# Substitutions in a minibinder against a LuxR family regulator

The target was a LuxR family regulatory protein from Actinomycetes.

Target sequence: MHLVAAGSAMRHPSAARRLIDRYHRAGQPQATAARTRIERLTPRERDVLTLLARGDTNADIAARLGMRESTVKAHASRILATLDVTNRVQATLLARDAGLN

Starting binder sequence: SGYLAKLIARGQRLIARLRAEGEPELVEDFEQIVDAAEEYKAANDDDDDDDDDDDDGDDDRALILWLLDAYDREEGDDPEAQDFAAELRALLN

The two are predicted to dock like this:
């Protein structure tokens, strides 16, 4: 009797599959909605979103864009609110849906 | 432009007072506001005959106004913070 594997098999196989199927079957309305939401961002906010979606820290973004870290944090907060998401991971996924790779 | 510089200095004094009073959430709020205002001022302090069609000033203005709206929703009761926020909003309006 091996009790070690029960939790990992349950993690995400059907949930991930349902997300993938929903994304592709819908004809990518998520991509269109994502692009529409990102169009509400200012150009500077799109620059910030692109870098944070790549995994740059606030310090890296500040250095690259010539702004203060506090200003990067403020842009990130406004980006989350404008995109109607609650955290950086959700913003990153939305950026990928919109094609901001 | 001289008025914005004086407002920024008031904001910095407000931040120092809030930090001394142990108000870290308000410190963060007003650090974001004042830093954005400094960047807005820097973007708009070039020559007045600036034919430069750079939109950075509009981005900074929009950010400041959004931060002020977020502060207003907190319904804070610090009179100096309220006065600073109202005057900055009026300047940017």
């Amino acid at each position: 009797m091996h009790l070690v594997a029960a939790g990992s098999a349950m993690r995400h196989p059907s949930a991930a599959r349902r997300l993938i199927d929903r994304y592709h079957r819908a004809g990518q309305p998520q991509a269109t909605a994502a692009r529409t939401r990102i169009e509400r961002l200012t150009p500077r906010e799109r620059d910030v979103l692109t870098l944070l979606a790549r995994g740059d820290t606030n310090a890296d973004i500040a250095a690259r864009l010539g702004m203060r870290e506090s200003t990067v944090k403020a842009h990130a907060s406004r980006i989350l609110a404008t995109l109607d998401v609650t955290n950086r991971v959700q913003a990153t996924l939305l950026a990928r849906d919109a094609g901001l790779n | 432009s001289g008025y914005l510089a004086k407002l920024i200095a008031r904001g910095q004094r407000l931040i120092a007072r809030l930090r001394a009073e142990g108000e870290p959430e308000l410190v963060e709020d007003f650090e974001q506001i004042v830093d954005a205002a400094e960047e807005y001022k820097a973007a708009n302090d070039d020559d007045d005959d600036d034919d430069d069609d750079d939109d950075d000033g509009d981005d900074d203005r929009a950010l400041i106004l959004w931060l002020l709206d977020a502060y207003d929703r907190e319904e804070g009761d610090d009179p100096e913070a309220q006065d600073f926020a109202a005057e900055l909003r009026a300047l940017l309006n």

Every structure and effect described here came from comparing computer predictions of the complex, and none was measured.

## Acidic residues of helices 2 and 3

The first candidate, Glu39Asp in binder helix 2, was predicted to weaken binding. Glu39 had rested against target Met67 and Thr71, with hydrogen bonds to Thr71 and the backbone of Arg68. With aspartate, the binder could not be placed reliably. Aspartate keeps the charge but is one methylene shorter, which suggests that reach mattered. The starting design remained the reference, the best design so far and the basis for the next candidate.

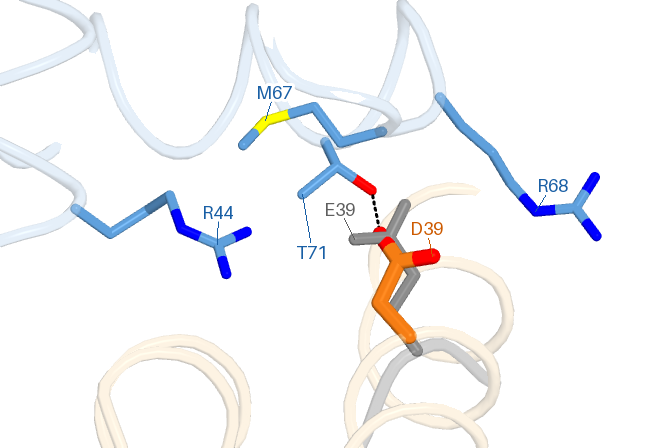
Glu39Asp near target Arg44, Met67, Arg68 and Thr71, with the old side chain in gray, the new one in orange and target residues in blue. The close-ups each come from a single predicted structure, whose polar contacts are dashed; the description keeps to bonds found in a majority of the models.

Asp56Gln, in binder helix 3, was predicted to be harmless but no help. A salt bridge with target Arg44 gave way to packing against the same residue. Either the packing compensated or the charge pair had contributed little, and the reference kept Asp56.

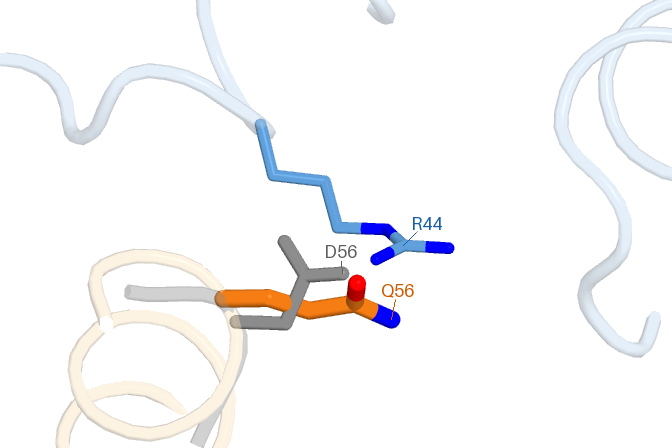
Asp56Gln beside target Arg44.

## Helix 3 opposite target Arg78

With Ala62Ser, predicted binding was much stronger. Alanine had only grazed target Arg78, whereas serine formed hydrogen bonds to it through both backbone and side chain. A hydroxyl adds little bulk and can accept a hydrogen bond from arginine, which probably explained the gain. This candidate became the reference.

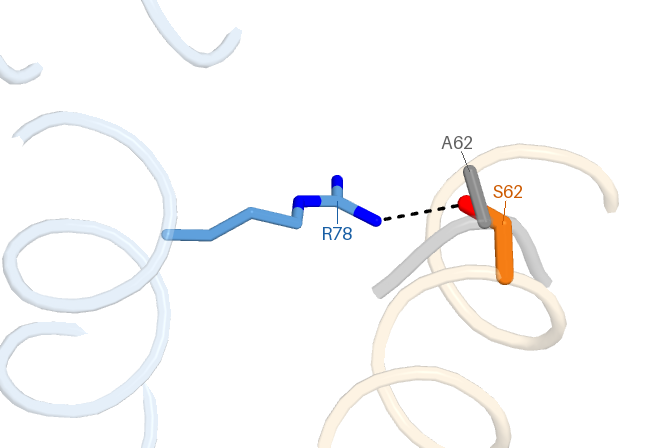
Ala62Ser beside target Arg78.

Trp66Phe, one turn along the same helix, was predicted to diminish binding and was set aside. Tryptophan had lain against target Ser77 and Arg78; phenylalanine touched both and Ala81 as well. The contacts alone did not explain the loss, although the larger indole ring may have covered this surface better.

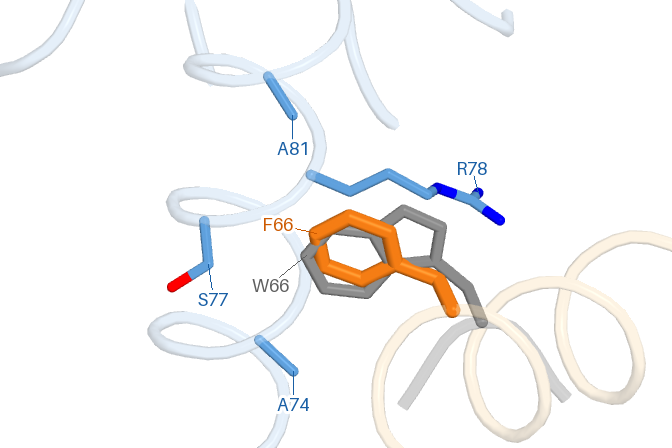
Trp66Phe with target Ala74, Ser77, Arg78 and Ala81.

Ser62Asp + Trp66Phe was predicted to weaken binding greatly. Phe66 packed as in the previous candidate, but Asp62 lost serine's hydrogen bonds and hardly reached target Arg78. Binder Glu39 also lost its bond to the backbone of target Arg68. Since the pair fared worse than Trp66Phe alone, aspartate probably added to the harm, even with a charge opposite to that of arginine. Neither substitution was kept.

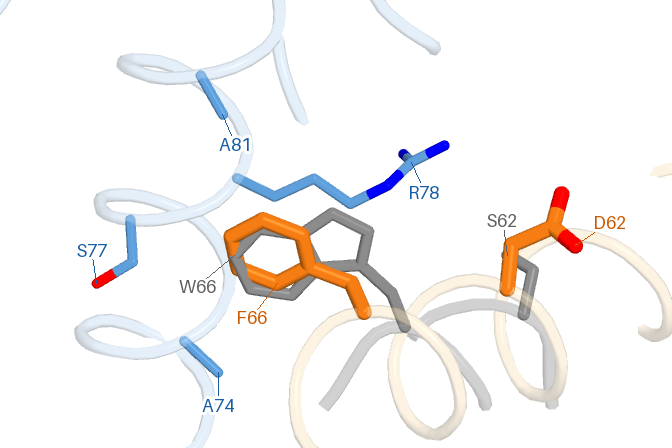
Ser62Asp + Trp66Phe with target Ala74, Ser77, Arg78 and Ala81.

## Helix 2 and the target loop at Arg68

Ala42Glu left predicted binding about the same and was not adopted. Alanine had made no lasting contact, while glutamate formed a salt bridge with target Arg68. Binder Asp35 and Glu38 had paired with that arginine from the start, so another acid may have had little to add.

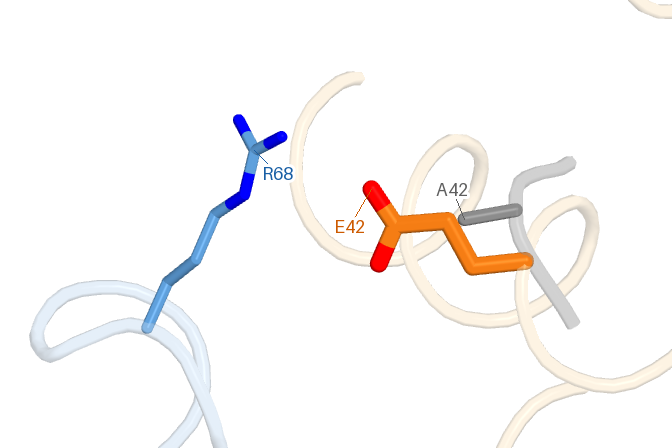
Ala42Glu beside target Arg68.

Glu39Tyr + Asp59Arg was predicted to be very harmful, and the reference stood. Glu39 had bonded to target Thr71 and the Arg68 backbone, and Asp59, in helix 3, had formed a salt bridge with target Arg44. The candidate had no dependable bound arrangement. A bulky ring might have fitted the loop poorly, and the new arginine might have repelled Arg44, but the two effects could not be separated.

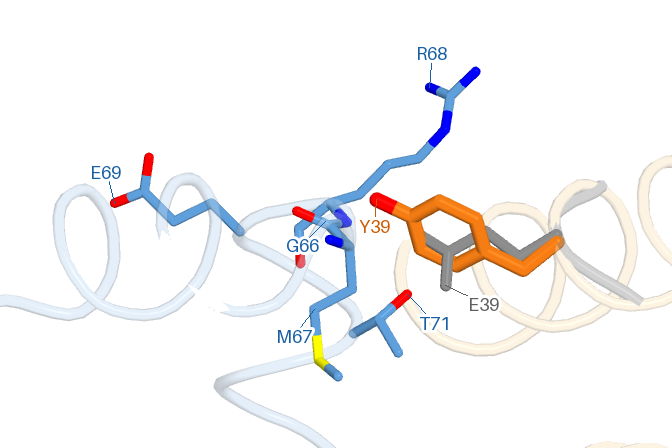
Glu39Tyr, overlaid on the earlier design's pose, with target Gly66, Met67, Arg68, Glu69 and Thr71.

Glu39Asp, now in the design carrying Ser62, gave weaker predicted binding. This time its contacts could be read: aspartate kept the hydrogen bond to target Thr71 and formed a salt bridge with Arg68, but lost the Met67 packing and the bond to the Arg68 backbone. The charge pair apparently could not replace the fit of the longer side chain, and Glu39 stayed.

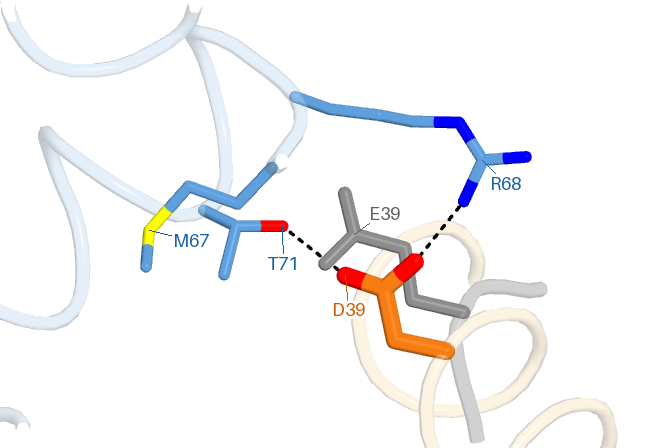
Glu39Asp with target Met67, Arg68 and Thr71.

## The face of the target helix

Leu63Thr, in binder helix 3, was predicted to diminish binding sharply and was dropped. Leucine had nestled against target Ala74, His75 and Arg78; with threonine, the binder's position became uncertain. Threonine is shorter, more polar and less favorable in a helix, so it probably could not fill the same space.

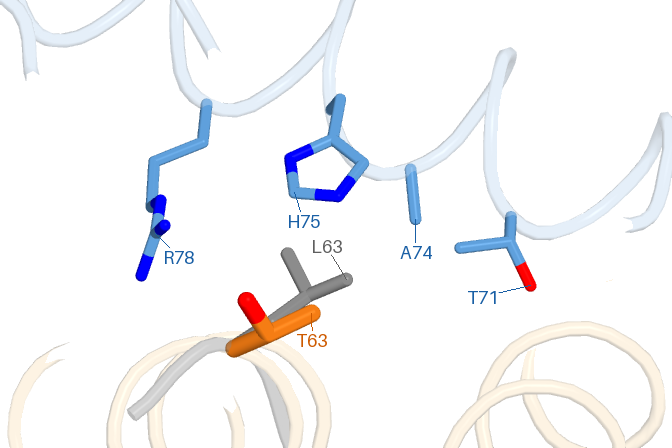
Leu63Thr, overlaid on the earlier design's pose, with target Thr71, Ala74, His75 and Arg78.

Ala43Lys + Ala70Arg was predicted to strengthen binding, and both substitutions entered the reference. Neither alanine had touched the target consistently. Lys43, in helix 2, did not either, and Arg70, in helix 3, only brushed target Ser77. Binder Asp60 meanwhile lost its salt bridge with target Arg44. These contacts did not account for the gain, and neither substitution could be credited alone.

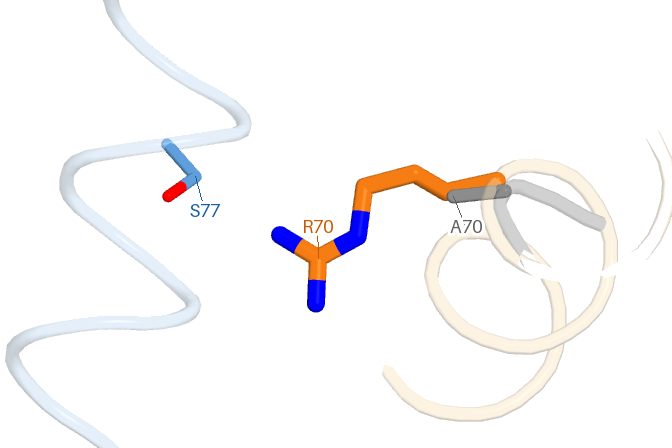
Ala70Arg beside target Ser77.

Ala36Thr, in binder helix 2, was predicted to boost binding. Alanine had made only glancing contact with target Thr71, while threonine formed a hydrogen bond to it. Packing between binder Glu39 and target Met67 also reappeared. As at position 62, a small hydroxyl side chain seemed to turn a near miss into a useful bond. This candidate became the reference.

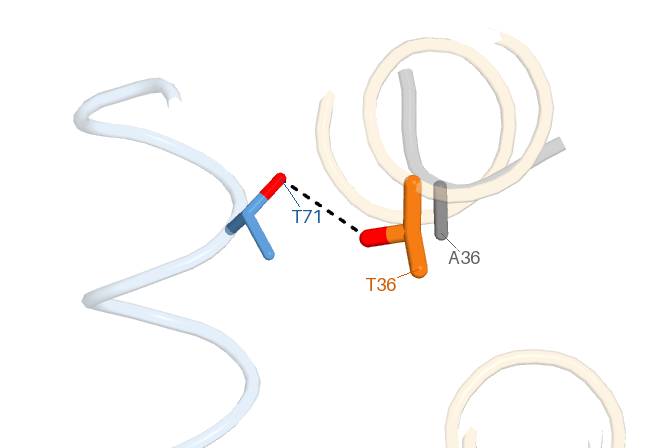
Ala36Thr beside target Thr71.

On this updated reference, Trp66Phe was predicted to be harmful. Phenylalanine again added target Ala81 to the contacts with Ser77 and Arg78. Binder Arg70 gained a hydrogen bond to target Ser77, but binder Ser62 lost its backbone bond to Arg78. A loss in two backgrounds pointed to a preference for the larger ring, and Trp66 was retained.

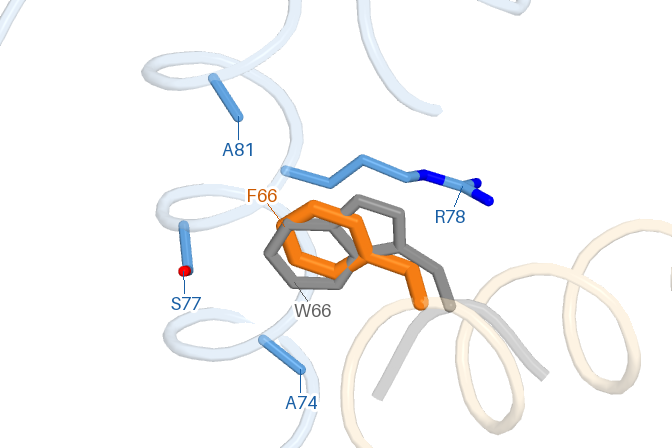
Trp66Phe among target Ala74, Ser77, Arg78 and Ala81.

With Leu63Lys, predicted binding was far weaker, so leucine stayed. Its packing against target Ala74, His75 and Arg78 gave way to a complex with no reliable geometry. Lysine is long but unbranched, and its charge is costly to bury. Together with the threonine result, this suggested a need for nonpolar bulk.

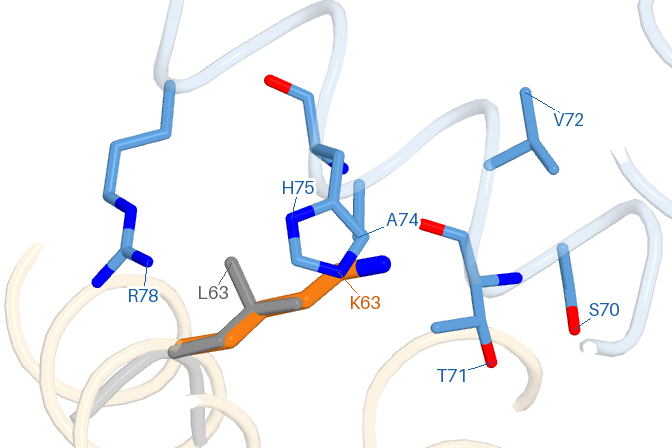
Leu63Lys, overlaid on the earlier design's pose, with target Ser70, Thr71, Val72, Ala74, His75 and Arg78.

## From target Lys73 and Ala74 back to the loop

Glu28Asp, in binder helix 2, was predicted to be neutral and was not carried forward. Glutamate had scarcely touched target Lys73 in the reference, whereas aspartate formed a salt bridge with it. Charged groups give up favorable contacts with water when they pair, which may have canceled the benefit.

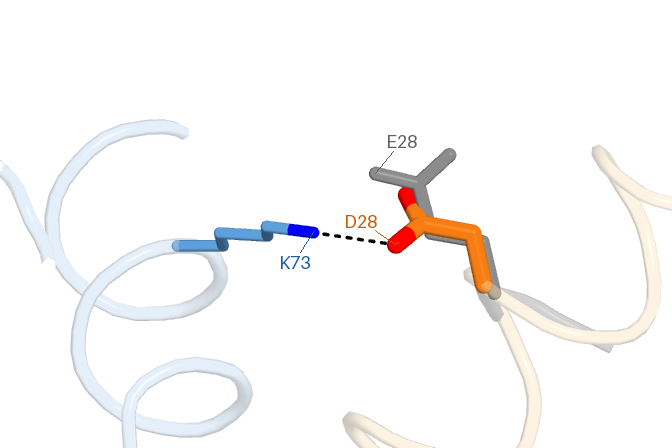
Glu28Asp beside target Lys73.

Gln32Val, one turn further on, was predicted to weaken binding severely and was rejected. Glutamine had stretched across target Ser70, Lys73 and Ala74, but valine missed Lys73. Binder Thr36 also lost its bond to target Thr71, and binder Glu39 lost its hold on Met67 and the Arg68 backbone. The short, branched side chain may have changed how helix 2 sat on the target.

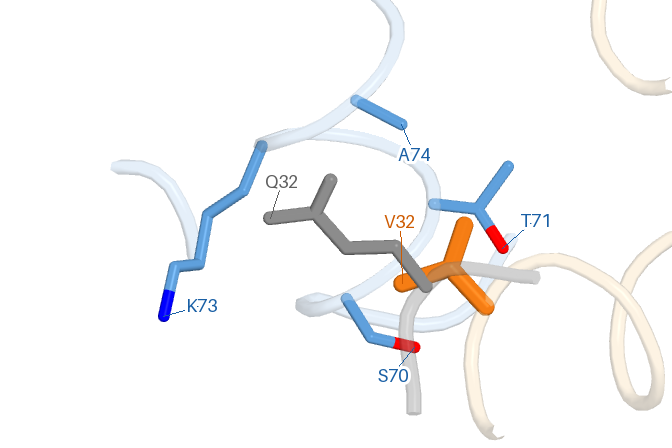
Gln32Val with target Ser70, Thr71, Lys73 and Ala74.

Leu67Glu, in binder helix 3, made predicted binding much weaker. Both side chains packed against target Ala74, so the contacts did not show why. A likely cause was the cost of holding a carboxylate against a methyl group, which offers it no polar partner. The reference kept Leu67.

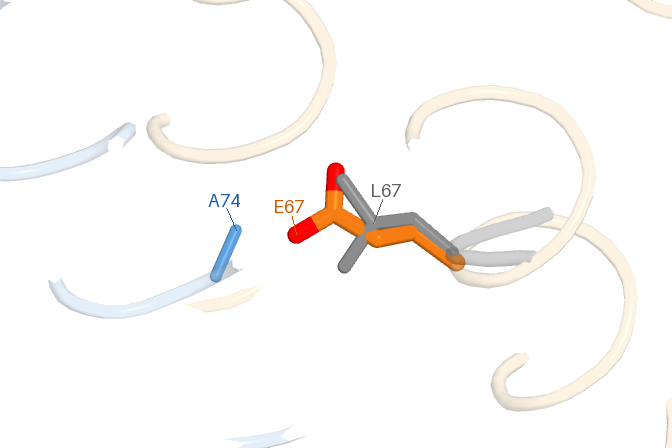
Leu67Glu beside target Ala74.

Glu39Lys was predicted to be highly harmful and was discarded. Glutamate had packed against target Met67 and Thr71 and bonded to Thr71 and the Arg68 backbone; with lysine, no convincing placement emerged. Charged lysine cannot accept hydrogen bonds as a carboxylate does, and it may also have been repelled by Arg68.

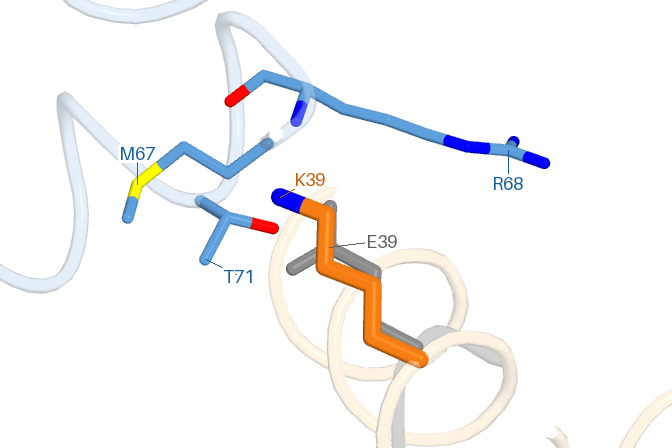
Glu39Lys, overlaid on the earlier design's pose, with target Met67, Arg68 and Thr71.

## The whole interface

The best design carried Ala36Thr + Ala43Lys + Ala62Ser + Ala70Arg. Its interface was modelled with confidence, and its predicted binding was much stronger than that of the starting design.

Final binder sequence: SGYLAKLIARGQRLIARLRAEGEPELVEDFEQIVDTAEEYKAKNDDDDDDDDDDDDGDDDRSLILWLLDRYDREEGDDPEAQDFAAELRALLN

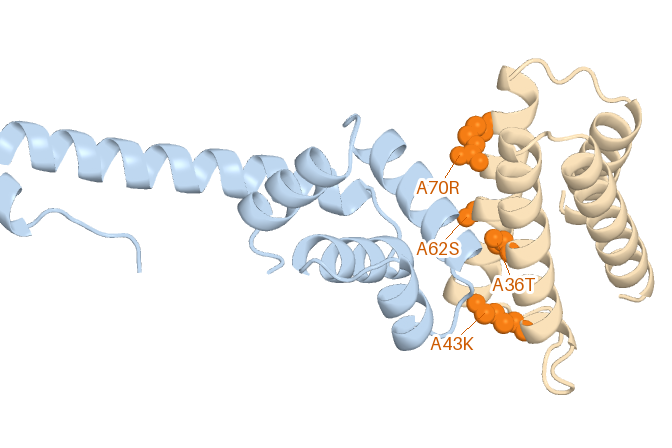
The final complex, with the target in pale blue, the binder in pale orange and side chains that differ from the start as orange spheres.

On binder helix 2, the predictions favored polar side chains of suitable length: glutamine at 32 across target Ser70, Lys73 and Ala74, threonine at 36 bonding to Thr71, and glutamate at 39 reaching Thr71 and the loop backbone. Binder Asp35 and Glu38 paired with target Arg68 but were never varied.

On helix 3, they favored leucines at 63 and 67 over target Ala74, tryptophan at 66 against Ser77 and Arg78, and serine at 62 bonding to Arg78. Binder Lys43 and Arg70 were favored as a pair for unclear reasons, even though Lys43 ended up near the like charge of target Arg44.

The predictions argued against shortening binder residues 32 or 39, reversing the charge at 39, shrinking the ring at 66, placing polar or charged groups at 63 or an acid at 67, and probably against aspartate at 62. New salt bridges from positions 28 and 42 brought no predicted gain, so close nonpolar packing and well-placed hydrogen bonds appeared to matter more than extra charge pairs.